A binder to this site on gamma-glutamylcyclotransferase from Calditrichota bacterium has to cope with mixed chemistry. The surface is mostly helical, and its aromatic and aliphatic side chains lie among acidic, basic and neutral polar ones. The problem is to cover the greasy parts without leaving polar groups stranded, cut off from water and lacking a partner.

Target sequence: MQKFPFPEETLLFVYGTLRSEFSENSYQQFLNMHAQILGRGFLCGKLFDLGNYPAAIAATDPENRVVGEIYALNPSTYLELLRILDEYESCNGPAPEYVRRQCTVKLGNHIVRAWVYLYHREIENMIPIPDGDYVNHCMRKAR

Starting design, a 76-residue minibinder: SEEEDRAKFNEDISKAAAALLQEMKEIVEKSGGSPEAQELLKEAKKQFEKLQSSSDADDRIRYFIRILRIFRKMRR

All the complexes described here were modeled, and the binding outcomes are predictions drawn from them, not measurements. At the outset, the binder's first helix lay against target Phe30, Met33 and His34 and reached to Thr77, Glu80 and Leu81. Its third helix ran along target Arg83, Ile84 and Glu87. Each candidate carried one substitution, made in the best design so far.

## Candidate 1: Arg75Trp

With Arg75Trp, the modeled complex seemed just as tightly bound as the starting design. Position 75 lies at the end of the binder's third helix, where neither arginine nor tryptophan made steady contact with the target. The large ring apparently had nothing to cover, and it was not kept.

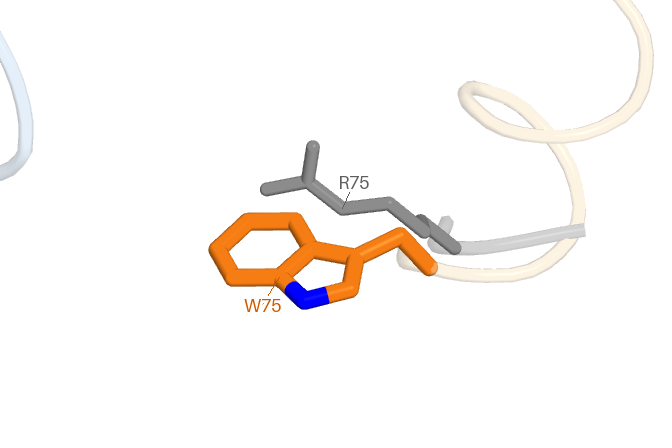
Arg75Trp, with no target residue near enough to draw; in the close-ups, the old side chain is gray, the new one orange and target residues blue. Dashes in these pictures mark polar contacts in a single prediction; the text follows the consensus of the predictions, so the two can differ.

## Candidate 2: Phe9Tyr

Introducing Phe9Tyr sharply lowered predicted binding. Phe9, on the binder's first helix, sat among target Phe30, His34, Thr77, Glu80 and Leu81. Tyrosine kept these neighbors and added a hydrogen bond to the Leu81 backbone, while binder Asp12 lost its packing against target Phe30. The pocket may fit phenylalanine too closely for that bond to repay the cost of burying a hydroxyl. Phe9 stayed.

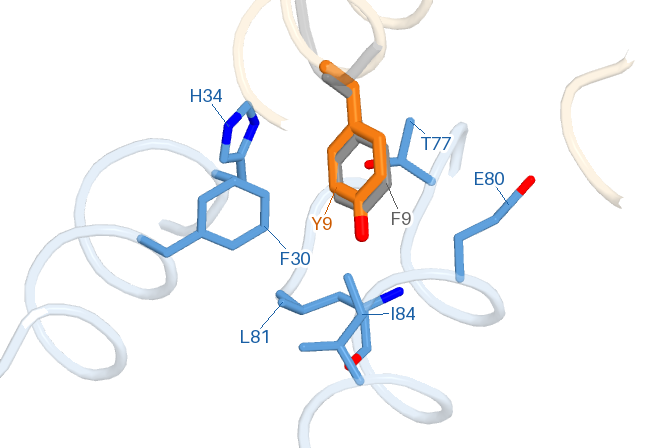
Phe9Tyr with target Phe30, His34, Thr77, Glu80, Leu81 and Ile84.

## Candidate 3: Lys8Tyr

The Lys8Tyr variant was predicted to bind less tightly than the best design so far. Lys8, on the first helix, only grazed target Met33 and His34. Tyrosine settled against His34, and binder Ala16 came into contact with target Phe30. These gains do not explain the decline, and the substitution was dropped.

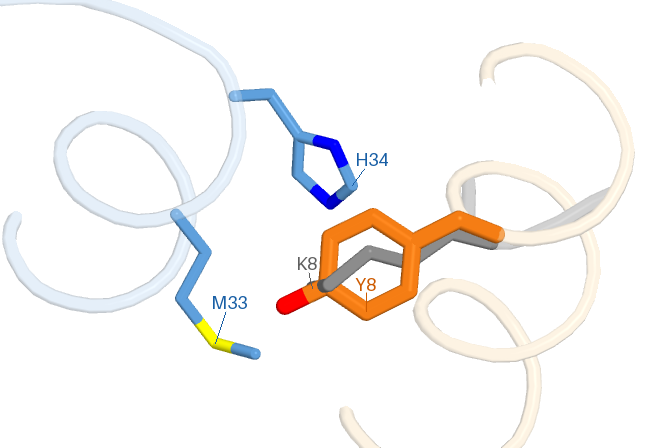
Lys8Tyr beside target Met33 and His34.

## Candidate 4: Arg72Met

With Arg72Met, the complex seemed to hold together about as well as before in the model. Arg72, on the binder's third helix, had hydrogen-bonded to target Ser90 and to the backbone of Glu87 and Tyr88. Methionine could not replace those bonds and merely brushed the same residues. Arginine's bonds may have been worth little more than the ones it could make with water. With no gain, methionine was not adopted.

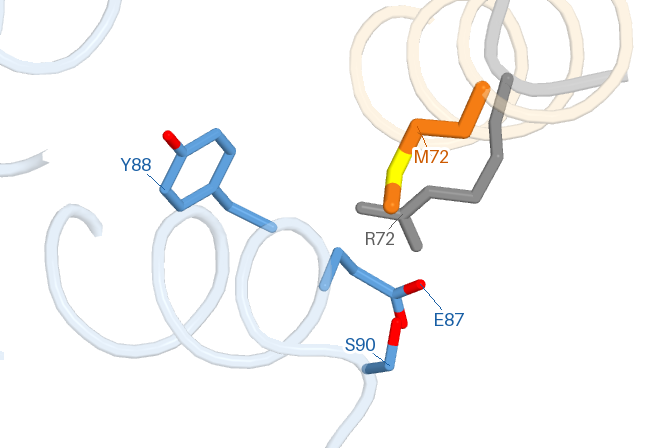
Arg72Met near target Glu87, Tyr88 and Ser90.

## Candidate 5: Asp58Ser

Introducing Asp58Ser left predicted binding essentially intact. Asp58, early in the third helix, formed a salt bridge with target Arg83, which the small, neutral serine hardly reached. This ion pair evidently contributed little on balance, as is common where water competes for both charges. The design kept Asp58.

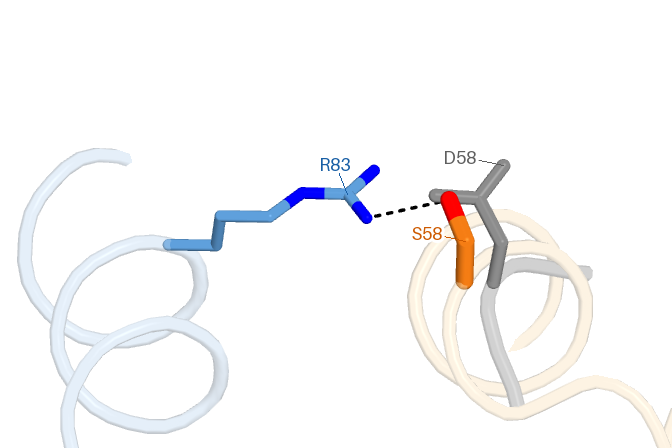
Asp58Ser next to target Arg83.

## Candidate 6: Arg72Ala

The Arg72Ala variant was expected to bind about as tightly as the best design so far. Alanine gave up the hydrogen bonds to target Glu87, Tyr88 and Ser90 and had no steady contact of its own. This strengthened the inference from methionine, since even removing most of the arginine side chain had no clear cost. The design was left unchanged.

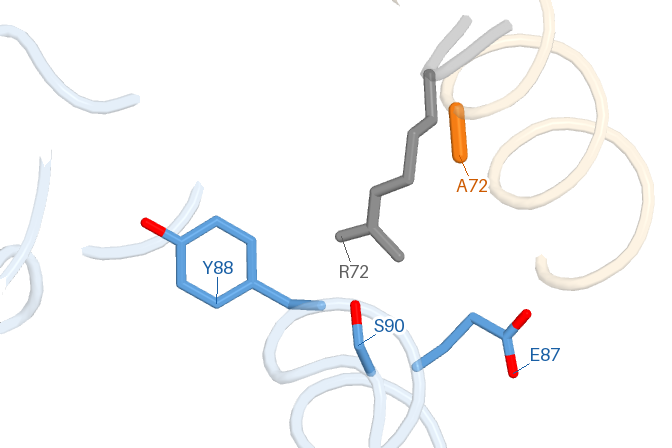
Arg72Ala with target Glu87, Tyr88 and Ser90.

## Candidate 7: Leu68Trp

With Leu68Trp, the computed complex seemed neither tighter nor looser. Leu68, on the third helix, rested against target Tyr27 and Glu87. Tryptophan kept both and extended to Tyr88, while binder Glu2 picked up a contact with target Ser76. There was apparently room for the larger ring, but the added surface brought no clear advantage, so leucine remained.

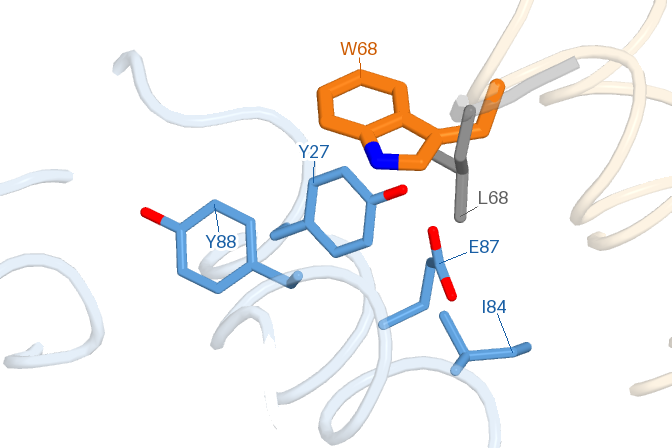
Leu68Trp among target Tyr27, Ile84, Glu87 and Tyr88.

## Candidate 8: Asp5Gln

Introducing Asp5Gln made no real difference to predicted binding. Asp5, near the start of the first helix, touched and hydrogen-bonded to Asn74 in a target loop. The longer glutamine still touched Asn74 but bonded to Ser76 instead. Binder Glu2 also met target Ser76, and binder Ile65 met target Arg83. Trading one polar partner for another looked like an even exchange, and it was not carried forward.

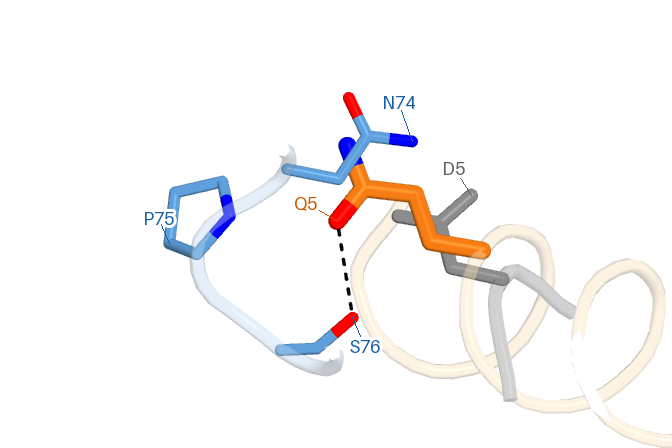
Asp5Gln alongside target Asn74, Pro75 and Ser76.

## Candidate 9: Asp12Arg

The Asp12Arg variant was predicted to bind far less tightly than the best design so far. Asp12, about a turn beyond Phe9 on the binder, lay against target Phe30, Met33 and His34 and hydrogen-bonded to the histidine. Arginine still touched Met33 and His34 but lost that bond and the Phe30 contact. A long, positive side chain was probably a poor replacement for a compact acceptor beside the imidazole. Asp12 was retained.

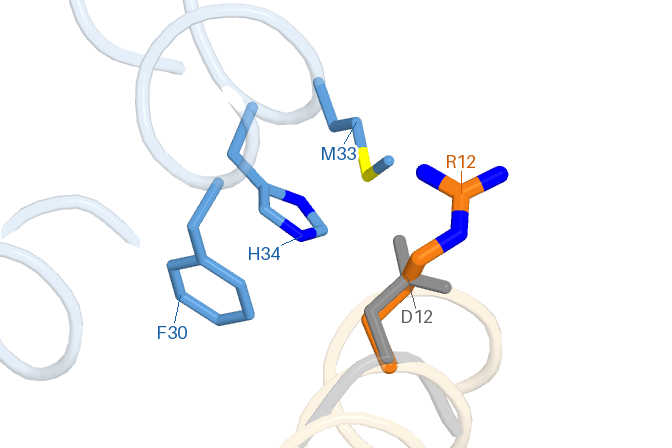
Asp12Arg facing target Phe30, Met33 and His34.

## Candidate 10: Phe9Leu

With Phe9Leu, the modeled complex seemed more loosely bound. Leucine kept the contacts with target Phe30, His34, Thr77 and Glu80 but no longer reached Leu81. Nearby, binder Asp12 lost touch with target Phe30, binder Asp5 moved its packing from target Asn74 to Ser76, where it also hydrogen-bonded, and binder Glu2 met Ser76 too. Although nonpolar, leucine probably underfilled the pocket, and it was set aside.

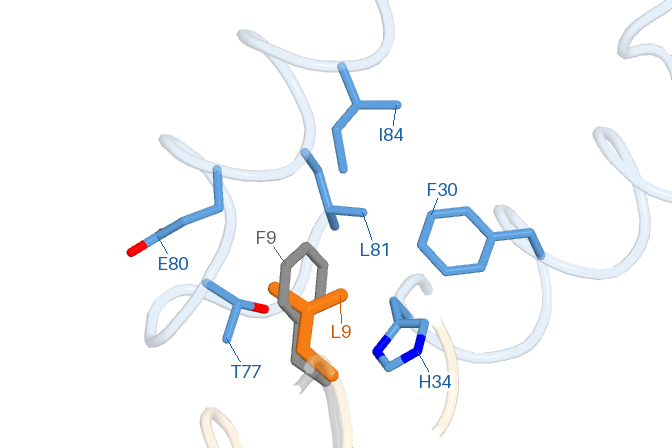
Phe9Leu among target Phe30, His34, Thr77, Glu80, Leu81 and Ile84.

## Candidate 11: Arg72Lys

Introducing Arg72Lys raised predicted binding. Lysine kept the hydrogen bond to the backbone of target Glu87 and, in place of arginine's bonds to Tyr88 and Ser90, formed a salt bridge with the Glu87 side chain. Binder Ile65 also gained contact with target Arg83. Since arginine, methionine and alanine had fared alike and none made that salt bridge, the benefit plausibly came from placing a positive charge right at the carboxylate. This became the best design so far, and later candidates carried Lys72.

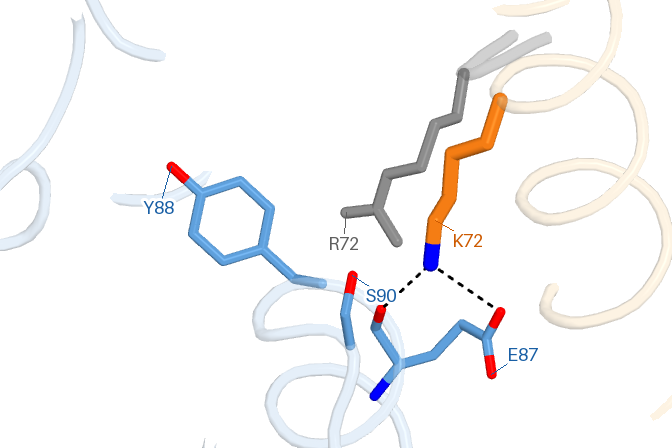
Arg72Lys with target Glu87, Tyr88 and Ser90.

## Candidate 12: Phe9Leu alongside Lys72

The Phe9Leu variant of this design was predicted to bind less tightly than its parent. Here binder Phe9 also touched target Ile84, and leucine missed both that residue and Leu81. Binder Asp5 again gained packing and a hydrogen bond at target Ser76, without making up the difference. The same result in a second background suggested that the reach of the phenyl ring mattered, and Phe9 stayed.

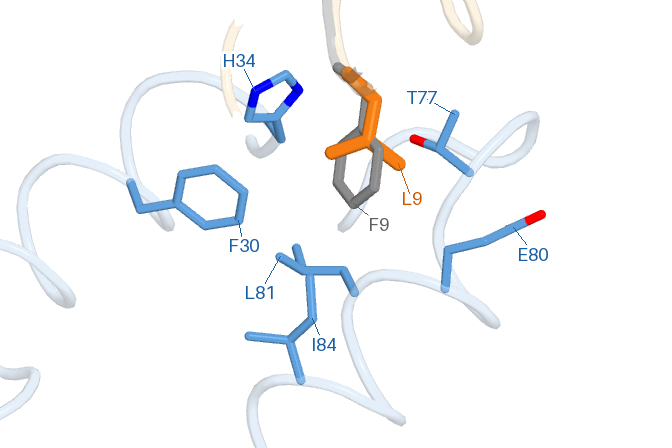
Phe9Leu in the Lys72 design, with target Phe30, His34, Thr77, Glu80, Leu81 and Ile84.

## Candidate 13: Asp12Leu

With Asp12Leu, the complex seemed looser in the model. Leucine covered target Phe30, Met33 and His34 as aspartate had, but could not hydrogen-bond to the histidine, and binder Phe9 lost contact with target Ile84. Leucine and arginine had both forfeited the bond to His34, which suggests that packing alone was not enough at this position. The substitution was discarded.

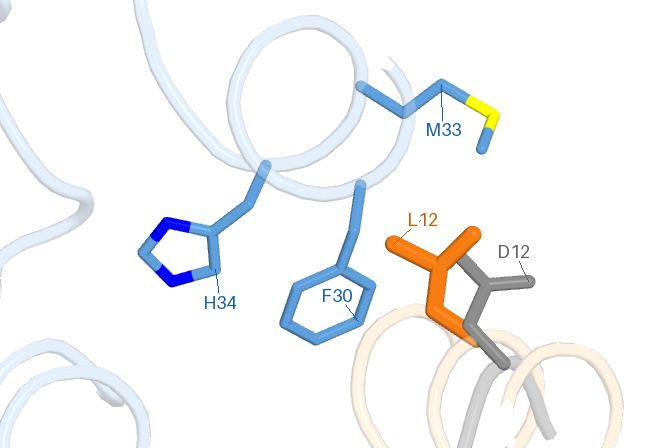
Asp12Leu against target Phe30, Met33 and His34.

## Candidate 14: Phe9His

Introducing Phe9His greatly lowered predicted binding. The new histidine hydrogen-bonded to target His34 and still touched Thr77 and Glu80, but lost the hydrophobic Phe30, Leu81 and Ile84. Binder Asp12 gave up its own bond to His34 and its Phe30 contact, and binder Ile13 came away from target Ile84.

New interactions elsewhere did not compensate: binder Asp5 and Glu23 bonded to target Ser76 and Ser26, respectively, and binder Ala16 touched target Phe30. Together with tyrosine and leucine, this pointed to a pocket that suits a ring both nonpolar and of phenylalanine's size. Histidine was not kept.

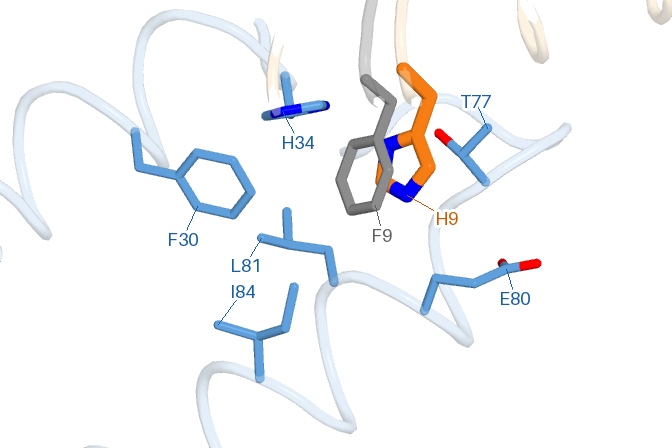
Phe9His with target Phe30, His34, Thr77, Glu80, Leu81 and Ile84.

## Candidate 15: Arg75Trp alongside Lys72

The Arg75Trp variant was expected to bind about as tightly as the best design so far. As before, neither side chain at this end of the third helix engaged the target steadily. Having lysine a turn away had not drawn the position into the interface, and Arg75 remained.

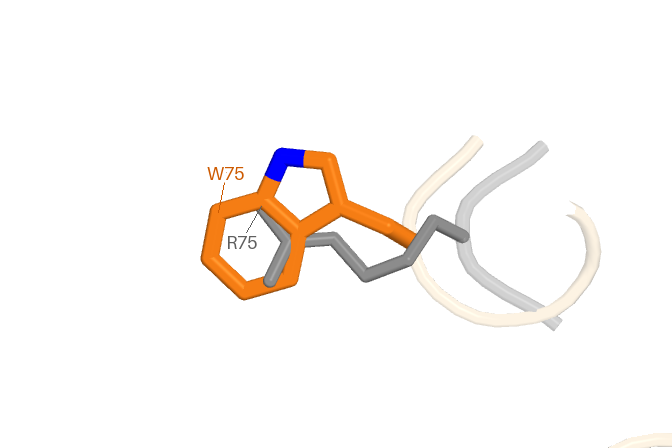
Arg75Trp in the Lys72 design, with no target residue close enough to be shown.

## Candidate 16: Asp58Glu

With Asp58Glu, the modeled complex seemed just as tightly bound. The longer acid preserved the salt bridge to target Arg83, although binder Ile61 lost contact with that arginine and binder Ile13 with target Ile84. Aspartate, serine and glutamate had thus all performed similarly, so little seemed to depend on this ion pair. Glutamate was not adopted.

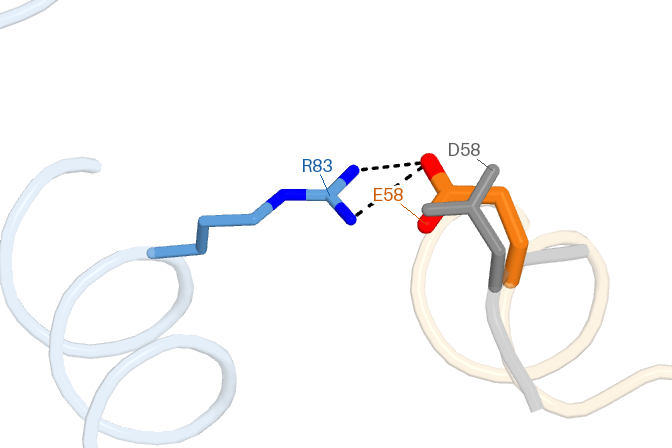
Asp58Glu beside target Arg83.

## Candidate 17: Ala16Leu

Introducing Ala16Leu raised predicted binding. Ala16, a turn beyond Asp12 on the binder's first helix, had no steady target contact, whereas leucine reached Ser26, Tyr27 and Phe30. On the binder's third helix, Phe64 gained contact with target Tyr27 and Leu68 with target Tyr88, while Ile65 lost target Arg83. Leucine probably filled an empty space beside the aromatic rings, extending the hydrophobic interface without burying a polar group of its own. The substitution was kept.

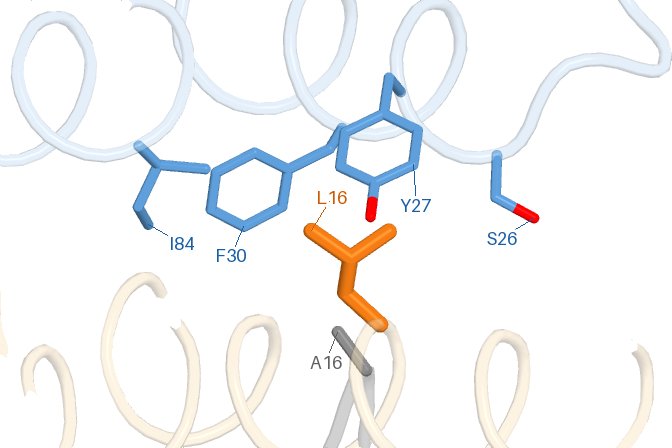
Ala16Leu with target Ser26, Tyr27, Phe30 and Ile84.

## What the target wants

The best design overall was Ala16Leu + Arg72Lys. It was predicted to bind far better than the starting design, and its interface was modeled with confidence.

Final sequence: SEEEDRAKFNEDISKLAAALLQEMKEIVEKSGGSPEAQELLKEAKKQFEKLQSSSDADDRIRYFIRILRIFKKMRR

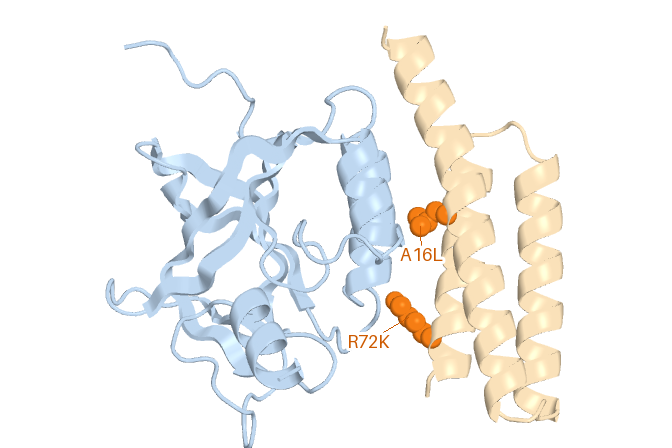
The whole final complex, with the target pale blue, the binder pale orange and the side chains of Ala16Leu + Arg72Lys as orange spheres.

The predictions favored a close-fitting nonpolar center. Binder position 9 was best as phenylalanine, spanning target Phe30, His34, Leu81 and Ile84, and position 16 benefited from leucine against target Tyr27 and Phe30. Binder Ile13, Ile61, Phe64 and Ile65 supplied further packing but were never varied, so their preferences remain unknown. Position 68 accepted either leucine or tryptophan.

Among polar groups, the models favored a short acid at binder position 12, hydrogen-bonded to target His34, and lysine at 72, paired with target Glu87. Binder Arg69 also bridged to that glutamate but was not tested. Positions 5, 58 and 75 tolerated the alternatives tried without gaining from them.

The predictions argued against a smaller or more polar side chain at binder position 9, replacements at 12 that give up the bond to target His34, and tyrosine at 8. Extra contacts alone were no guarantee of better computed binding. The gains came where a nonpolar side chain met uncovered aromatic surface and where a charge was well placed against its partner.